Student: The target is a DUF3368 domain-containing protein, and the binder is an antibody Fv.

Target sequence: MESKAVIDIGPVIHLTEIKAITTLRIFNEIITPTEVSKELIRSNIIIPEFIKIISVNSGNKKLIEILANQYSLDMGEAEAIALAKQEKMEYLLTDDLDARIVAKKYSLKVHGTVGILIRAFREGIITKEETIKKLRELASESTLYITKTLIEQAVRAITNYKN

Starting design: VH: QVQLVQSGAEVKKPGSSVKVSCKASGYTSTLGIIHWVRQAPGQGLEWMGIIFSTDGEAYYNQRFKGRVTITADESTSTAYMELSSLRSEDTAVYYCARRKQYKLSIMYWGQGTLVTVSS VL: DIVMTQTPLSLSVTPGQPASISCRSSQSVLFGISYNALHWYLQKPGQSPQLLIYKASNRASGVPDRFSGSGSGTDFTLKISRVEAEDVGVYYCMQDKGNSGTFGQGTKLEIK

Folding the sequences together gives this model.
């Protein structure tokens, strides 16, 4: 797999909460901006060694200001999108709706935590049974705000998946 | 800057219903996750419920005992709160408010809608 | 239902002096690994509420550093190191653990 991603704080927290951080191995390279790393440290989350912390260059300061001010993104989200453009990353990993919408306008592919689990299943990193368990744990054991309907739709999709 | 714009003030009779609208505007004018909160005159804030606009699923404060219905229309970026069987104690300013996902904080509030229930 | 209790319900403070507001929940609002689902809002006279502190201790964008939040689990505190005239209003703590919500009663802050 040659997929490269920038990760926002959400998927790191939520995958840690359900003990599924290794599902991020679906990406060959994962980076995160310094602002996200500061937020993770303040939240007492250990940053996995395979996630590299990269600074956004001063030449991208104007882009960050536009993203934060015009699109209602916080600094971590704005830095993540700017870093993805700077490092020519294919994916942004985020659970934030505003960040997902803006990232798509900047031609980034997007996965949230649910998408990461589904992709890890499709790529054979986790079994069907493990995936269903982790999806249900997102609803019961994580701080991700998500509906029971969305989780059960994802579970049905995994259950019905034919390989 | 996301803005939430609510429908105008209403005067209602006891026993009727009111439906307040909340429209998201701005360049990323998505509803997202919308709370409804009310404030009776001279009183504190009271949480009414929440809706996840992407799948239309809502969760309610049990104190309203099925009198409140919260809905969303993604095509118009508008959320609605309907309160039925109105009583005089339902006189309040009704707010919609939008939260960020993993920050778990309400960042954007509508201007409020005064609903007056009187004979 | 998680009940949120604020003390005091009103404060009268001389400008430049500190203020402290307590919020207690009936059940822990600790959610997930280390996330306190406890937030502070300020409602200035005639305005909609505005976010002040999220996740117990994080200042929202544009909030002066004289505001700080602390606490965990069931006991939380908002502190203003030096009260200014613009700080007048009603302060609310709020929990949103799960897909729920509860506000405290509010604390009215006035300038003496």
């Amino acid at each position: 797999m040659e997929s490269k991603a920038v990760i926002d704080i959400g998927p790191v927290i939520h995958l840690t909460e359900i003990k599924a951080i290794t599902t991020l191995r679906i990406f060959n390279e994962i980076i995160t901006p310094t602002e996200v790393s500061k937020e993770l440290i303040r939240s007492n989350i250990i940053i996995p060694e395979f996630i590299k912390i990269i600074s956004v260059n001063s030449g991208n300061k104007k882009l960050i200001e536009i993203l934060a001010n015009q699109y209602s993104l916080d600094m971590g989200e704005a830095e993540a999108i700017a870093l993805a453009k700077q490092e020519k990353m294919e994916y942004l990993l985020t659970d934030d709706l505003d960040a997902r919408i803006v990232a798509k306008k900047y031609s980034l592919k997007v996965h949230g935590t649910v998408g990461i689990l589904i992709r890890a299943f499709r790529e054979g990193i986790i079994t069907k049974e493990e995936t269903i368990k982790k999806l249900r744990e997102l609803a019961s054991e994580s701080t991700l705000y998500i509906t029971k309907t969305l989780i059960e739709q994802a579970v049905r999709a995994i259950t019905n998946y034919k390989n | 800057q996301v803005q939430l714009v609510q429908s105008g003030a209403e005067v209602k009779k006891p026993g009727s219903s009111v439906k307040v609208s909340c429209k998201a505007s701005g360049y990323t004018s998505t509803l997202g996750i919308i709370h409804w909160v009310r404030q009776a005159p001279g009183q504190g804030l009271e949480w009414m419920g929440i809706i996840f606009s992407t799948d239309g699923e809502a969760y309610y404060n049990q104190r309203f005992k099925g009198r409140v219905t919260i809905t969303a229309d993604e095509s118009t970026s508008t959320a609605y709160m309907e309160l039925s069987s109105l009583r005089s104690e339902d006189t309040a300013v009704y707010y919609c408010a939008r939260r960020k996902q993993y920050k778990l904080s309400i960042m954007y509030w509508g201007q409020g809608t005064l609903v007056t229930v009187s004979s | 239902d998680i009940v949120m209790t604020q003390t005091p319900l009103s404060l009268s403070v001389t400008p430049g002096q500190p203020a402290s507001i307590s919020c207690r929940s009936s059940q822990s609002v600790l959610f997930g690994i280390s996330y306190n689902a406890l937030h502070w809002y300020l409602q200035k006279p005639g305005q909609s509420p505005q976010l002040l502190i999220y996740k117990a201790s994080n200042r929202a964008s544009g909030v002066p550093d004289r505001f700080s939040g602390s606490g965990s689990g069931t006991d939380f505190t908002l502190k203003i190191s030096r009260v200014e005239a613009e700080d007048v209003g009603v302060y609310y703590c709020m929990q949103d653990k799960g897909n729920s919500g509860t506000f405290g009663q509010g604390t009215k802050l006035e300038i003496k």

Numbering runs sequentially along each chain. How does this design sit?

Tutor: Every structure and outcome here is a computed prediction, with nothing measured experimentally. The third heavy-chain loop meets an acidic patch: its Lys100 pairs with target Glu77, Asp96 and Asp98, and its Lys103 with target Glu39 and Asp74. Both chains gather around target Tyr145. The second heavy-chain loop lies along target Thr147, while the first light-chain loop reaches target Glu17, Ser43 and Thr143.

Student: The first round puts arginine in place of heavy-chain Tyr102. What happens?

Tutor: Predicted affinity rises sharply, and this becomes the working design. The tyrosine hydrogen-bonds to target Asp8 and rests against Ile9 and Gly10. Arginine forms salt bridges with target Asp8, Glu39 and Asp74, and lies against Glu77 and Asp96. A long, positively charged side chain appears well matched to this cluster of carboxylates.

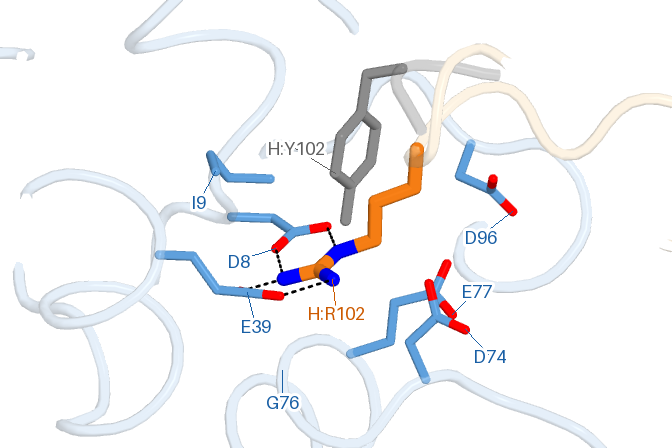
Heavy-chain Tyr102 (old, gray) and arginine (new, orange), with target residues in blue, including Asp8, Glu39 and Asp74. Each close-up shows one of several predicted models, with close polar atoms joined by dashes; some don't hold up in repeat predictions, and the text doesn't count them.

Student: What about aspartate in place of heavy-chain Ile50, tyrosine in place of heavy-chain Arg102, and tryptophan in place of light-chain Asn99?

Tutor: The set is predicted to be severely damaging. In the working design, Ile50 touches target Tyr145, Asn99 bonds to the target's Ile146 backbone, and Arg102 engages the acids. The variant cannot be placed reliably, so its contacts are unknown, though losing arginine probably contributes.

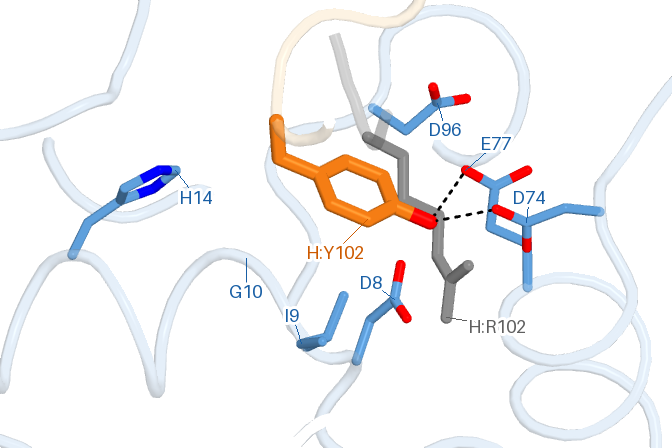
Tyrosine in place of heavy-chain Arg102, with target Asp8, Asp74 and Asp96.

Student: And tyrosine in place of heavy-chain Phe52, leucine in place of heavy-chain Arg99, and serine in place of light-chain Asp96?

Tutor: The calculation favors the combination, and all three enter the working design. Tyr52 keeps the ring's contacts with target Tyr145 through Thr147 and adds a hydrogen bond to the Ile146 backbone. Leu99 meets target Tyr145 as arginine does, but without a charge. Ser96 retains the hydrogen bonds to that tyrosine with less packing. No single replacement can be given the credit.

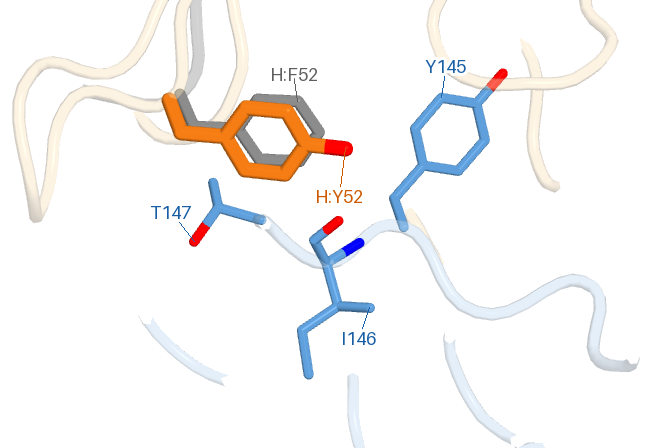
Tyrosine in place of heavy-chain Phe52, with target Tyr145, Ile146 and Thr147.

Student: How does serine fare in place of heavy-chain Arg102?

Tutor: The modelled interaction gets weaker, so arginine stays. Serine hydrogen-bonds to target Asp74 and Glu77, but the salt bridges disappear. A short, neutral donor seems unable to make up for the missing charge and reach.

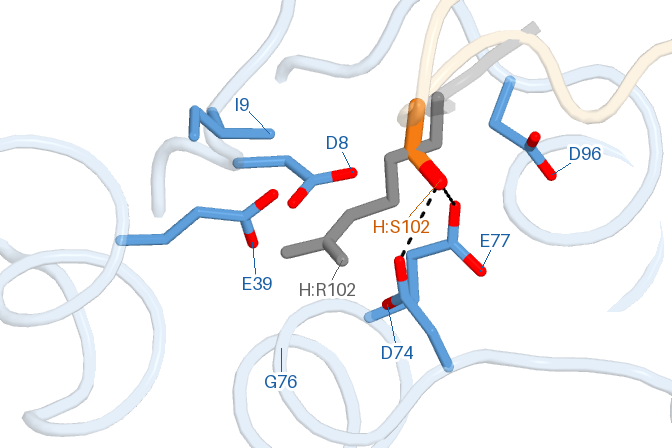
Serine in place of heavy-chain Arg102, with target Asp8, Glu39, Asp74 and Glu77.

Student: What does tyrosine do in place of heavy-chain Leu99?

Tutor: Predicted affinity falls, and leucine is kept. Either side chain rests against target Tyr145, but in the variant heavy-chain Leu104 loses its contact with that residue. The bulkier ring may crowd a space that several binder side chains share.

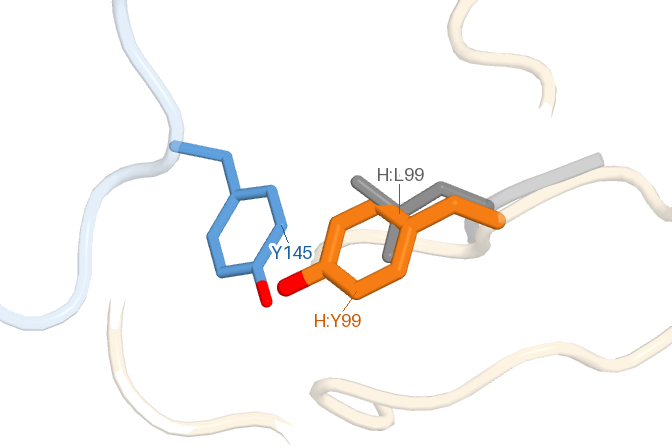
Tyrosine in place of heavy-chain Leu99, beside target Tyr145.

Student: Next come asparagine in place of heavy-chain Tyr52, lysine in place of heavy-chain Arg102, and serine in place of light-chain Gly32.

Tutor: That variant is inferior by the score and is set aside. Asn52 touches only target Thr147, giving up Tyr145 and Ile146. Lys102 still pairs with target Glu39 and Asp74 but misses Asp8, while light-chain position 32 only grazes the target either way. Lysine's amine may span the acids less well than arginine's broad guanidinium group, but this round cannot separate the causes.

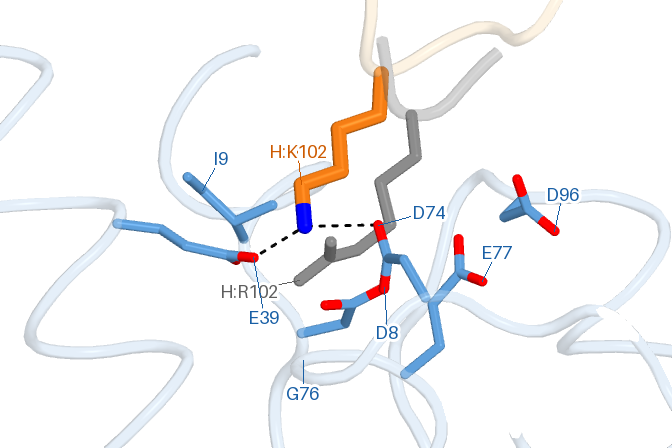
Lysine in place of heavy-chain Arg102, with target Asp8, Glu39 and Asp74.

Student: And isoleucine in place of heavy-chain Tyr27?

Tutor: It is predicted to be tolerated, with no clear gain, so tyrosine remains. Isoleucine gives up a hydrogen bond to target Tyr71 but sits against both Gln70 and Tyr71. Nonpolar contact seems sufficient here.

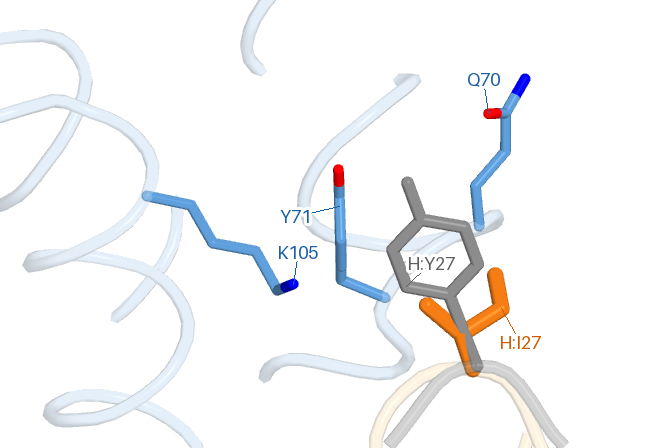
Isoleucine in place of heavy-chain Tyr27, with target Gln70, Tyr71 and Lys105.

Student: What follows from glycine in place of heavy-chain Arg102?

Tutor: The calculation disfavors it. With no side chain, the position loses its salt bridges and merely brushes target Asp96. Glycine may also loosen the loop, although the missing contacts are the simpler explanation.

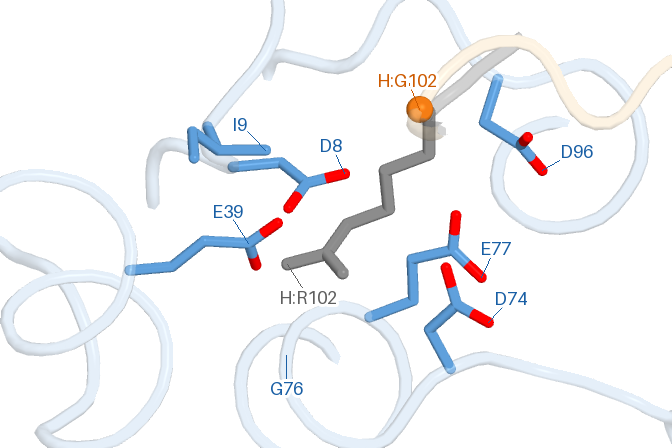
Glycine in place of heavy-chain Arg102, with target Asp8, Asp74 and Asp96.

Student: How about glutamate in place of light-chain Ser34?

Tutor: Predicted affinity is essentially unchanged, and serine stays. A hydrogen bond to the backbone of target Ser43 gives way to one with target Asn44. It looks like an even trade between polar contacts.

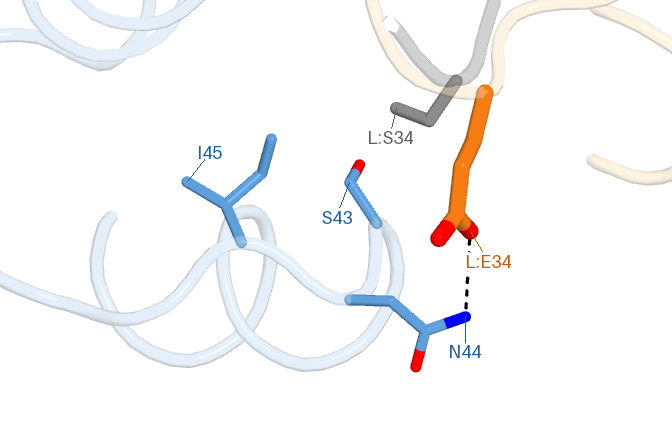
Glutamate in place of light-chain Ser34, with target Ser43, Asn44 and Ile45.

Student: Suppose we have glutamine in place of heavy-chain Leu99, serine in place of heavy-chain Arg102, and tyrosine in place of light-chain Phe31.

Tutor: Together they weaken the modelled interaction, and none is kept. Gln99 still meets target Tyr145, and Tyr31 still meets target Thr143. Ser102 offers hydrogen bonds where arginine has salt bridges. Since that replacement is disfavored alone, it is the likeliest cause.

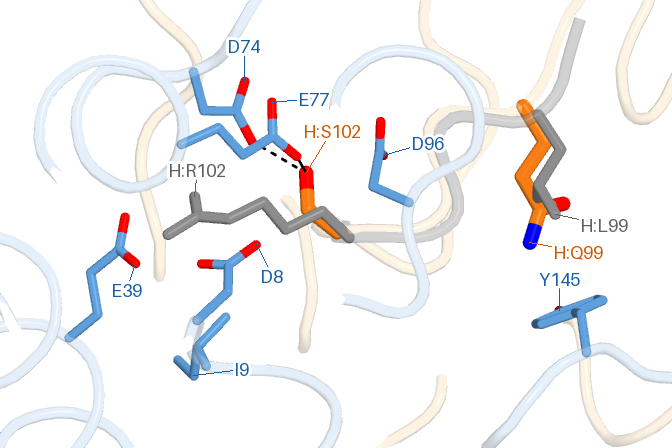
Serine in place of heavy-chain Arg102 and glutamine in place of heavy-chain Leu99, with target Asp74, Glu77 and Tyr145.

Student: What of histidine in place of heavy-chain Arg102?

Tutor: It is predicted to be damaging. Histidine touches target Ile9 and hydrogen-bonds to Asp74, but makes none of arginine's salt bridges. Heavy-chain Lys100 also loses its pairing with target Asp98. Being shorter and usually uncharged, histidine probably complements the acids poorly.

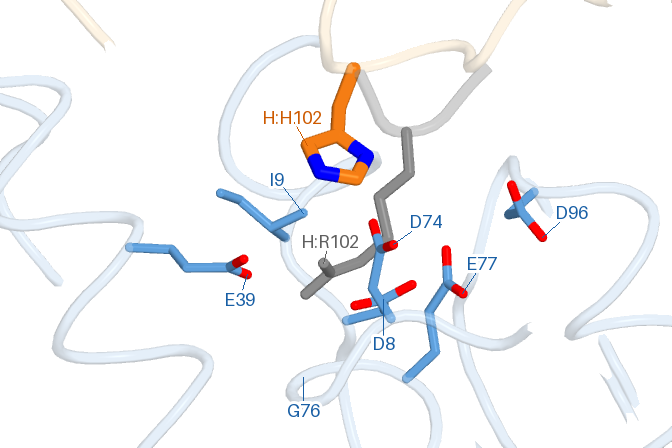
Histidine in place of heavy-chain Arg102, with target Ile9, Glu39 and Asp74.

Student: And serine in place of light-chain Tyr35?

Tutor: Predicted affinity rises, and serine joins the working design. Tyrosine presses against target Thr143, whereas serine hardly reaches it. Heavy-chain Gln101 gains a hydrogen bond to the target's Thr143 backbone and contact with Leu144, while heavy-chain Tyr52 and Glu57 lose bonds to the target backbone. Removing the ring may relieve crowding. However, the same Gln101 contacts appear in disfavored variants, so contacts alone do not explain the gain.

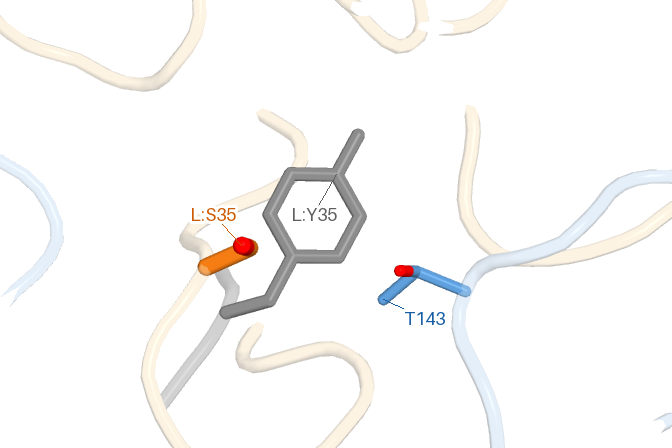
Serine in place of light-chain Tyr35, beside target Thr143.

Student: Now take three heavy-chain replacements: isoleucine in place of Thr28, glutamine in place of Leu99, and serine in place of Arg102.

Tutor: By the score, this is inferior to the working design. Position 28 shifts from target Ile101 to Asp98 and Val102, and Gln99 stays against target Tyr145. Ser102 holds only a hydrogen bond to target Asp74, so the lost salt bridges again seem the main cost.

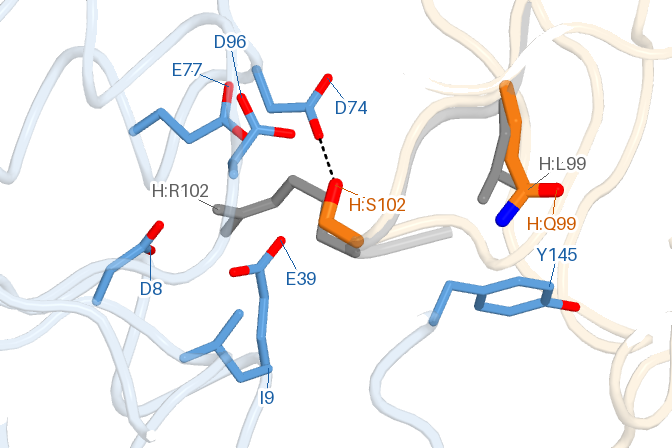
Serine in place of heavy-chain Arg102 and glutamine in place of heavy-chain Leu99, with target Asp74, Asp96 and Tyr145.

Student: What about tryptophan in place of heavy-chain Tyr52, asparagine in place of heavy-chain Glu57, and tyrosine in place of light-chain Phe31?

Tutor: Predicted affinity falls steeply. Trp52 and Tyr31 keep their predecessors' partners, but Asn57 loses the hydrogen bond to target Thr149 and most contact with Thr147. Heavy-chain Ile50 also leaves target Tyr145, and heavy-chain Gln101 leaves target Thr143 and Leu144. The large indole may disturb the fit, or asparagine may be too short; neither is tested alone.

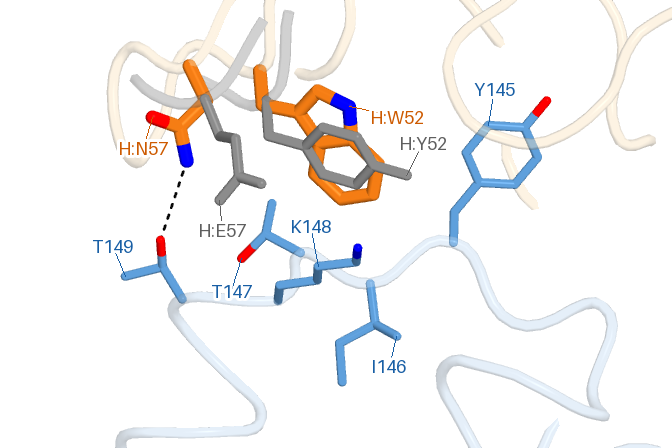
Tryptophan in place of heavy-chain Tyr52 and asparagine in place of heavy-chain Glu57, with target Tyr145 through Thr149.

Student: And serine in place of heavy-chain Arg102, tyrosine in place of heavy-chain Leu104, and asparagine in place of light-chain Ser96?

Tutor: The calculation strongly disfavors them. Ser102 again forfeits the salt bridges. Tyr104 touches target Thr143 and Tyr145 as leucine does, and Asn96 adds a hydrogen bond to Tyr145, but light-chain Gly98 loses its own. The drop exceeds that seen earlier with Ser102 alone, suggesting that the other replacements contribute.

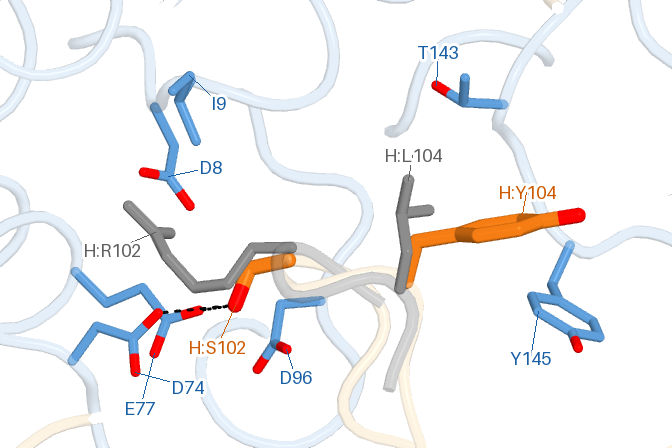
Serine in place of heavy-chain Arg102 and tyrosine in place of heavy-chain Leu104, with target Asp74, Thr143 and Tyr145.

Student: What does asparagine in place of light-chain Ser96 do by itself?

Tutor: The modelled interaction holds about level, and serine is retained. Asparagine keeps the backbone hydrogen bond to target Tyr145 and adds a side-chain bond without evident benefit. The previous round's extra loss may therefore come from heavy-chain Tyr104 or from the combination.

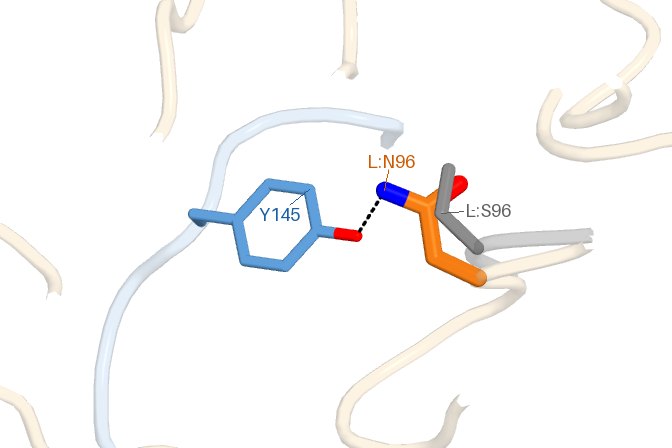
Asparagine in place of light-chain Ser96, beside target Tyr145.

Student: How about threonine in place of heavy-chain Glu57, isoleucine in place of light-chain Ser35, and leucine in place of light-chain Gly98?

Tutor: They are predicted to be tolerated without advantage, so the working design stands. Thr57 stays against target Thr147 but loses the bond to Thr149. Ile35 gains packing with target Ile13 and Thr143, and Leu98 exchanges a backbone hydrogen bond to target Tyr145 for contact with Thr143 and Tyr145. Added nonpolar contact may offset the lost bonds.

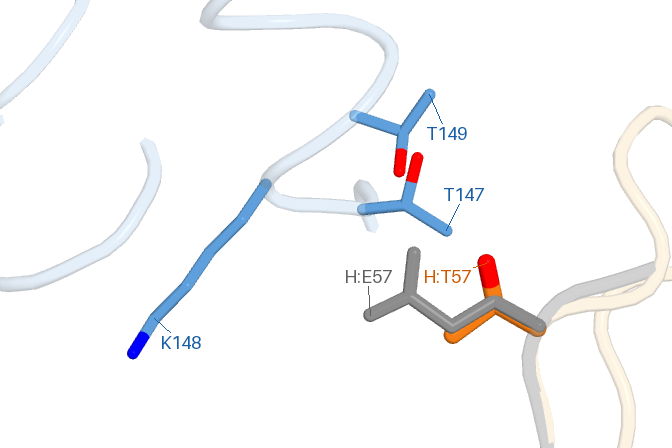
Threonine in place of heavy-chain Glu57, with target Thr147, Lys148 and Thr149.

Student: Which design ranks highest overall?

Tutor: The working design from the twelfth round: VH: QVQLVQSGAEVKKPGSSVKVSCKASGYTSTLGIIHWVRQAPGQGLEWMGIIYSTDGEAYYNQRFKGRVTITADESTSTAYMELSSLRSEDTAVYYCARLKQRKLSIMYWGQGTLVTVSS VL: DIVMTQTPLSLSVTPGQPASISCRSSQSVLFGISSNALHWYLQKPGQSPQLLIYKASNRASGVPDRFSGSGSGTDFTLKISRVEAEDVGVYYCMQSKGNSGTFGQGTKLEIK

It carries heavy-chain Tyr52, Leu99 and Arg102 with light-chain Ser35 and Ser96. It is far superior to the start by the score, and its interface is predicted with confidence.

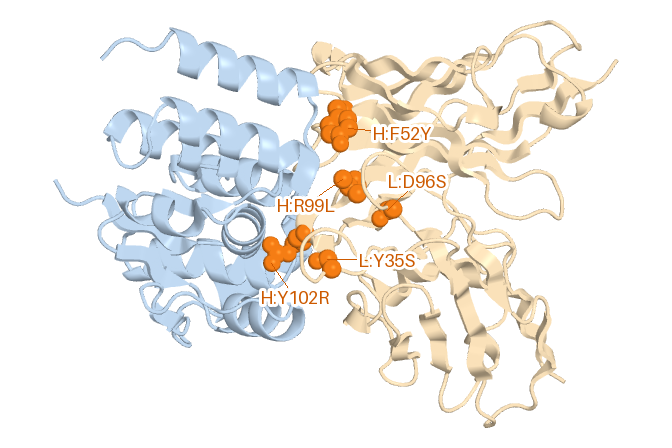
The final complex, with the target pale blue, the binder pale orange, and side chains that differ from the start as orange spheres.

Student: So what does this target want from a binder?

Tutor: Above all, the predictions favor arginine at heavy-chain 102, reaching target Asp8, Glu39, Asp74, Glu77 and Asp96, with heavy-chain Arg98, Lys100 and Lys103 supplying positive charge alongside it.

Around target Tyr145, they favor leucine over tyrosine at heavy-chain 99, in company with heavy-chain Tyr52 and Leu104 and hydrogen bonds from heavy-chain Gln101 and the backbone of light-chain Ser96. The gain with Tyr52, Leu99 and Ser96 is seen only as a set. Beside target Thr143, small serine is preferred to tyrosine at light-chain 35, while heavy-chain 27 and light-chain 34 appear more permissive.

The predictions argue against short or neutral residues at heavy-chain 102 and, less certainly, against extra aromatic bulk around target Tyr145.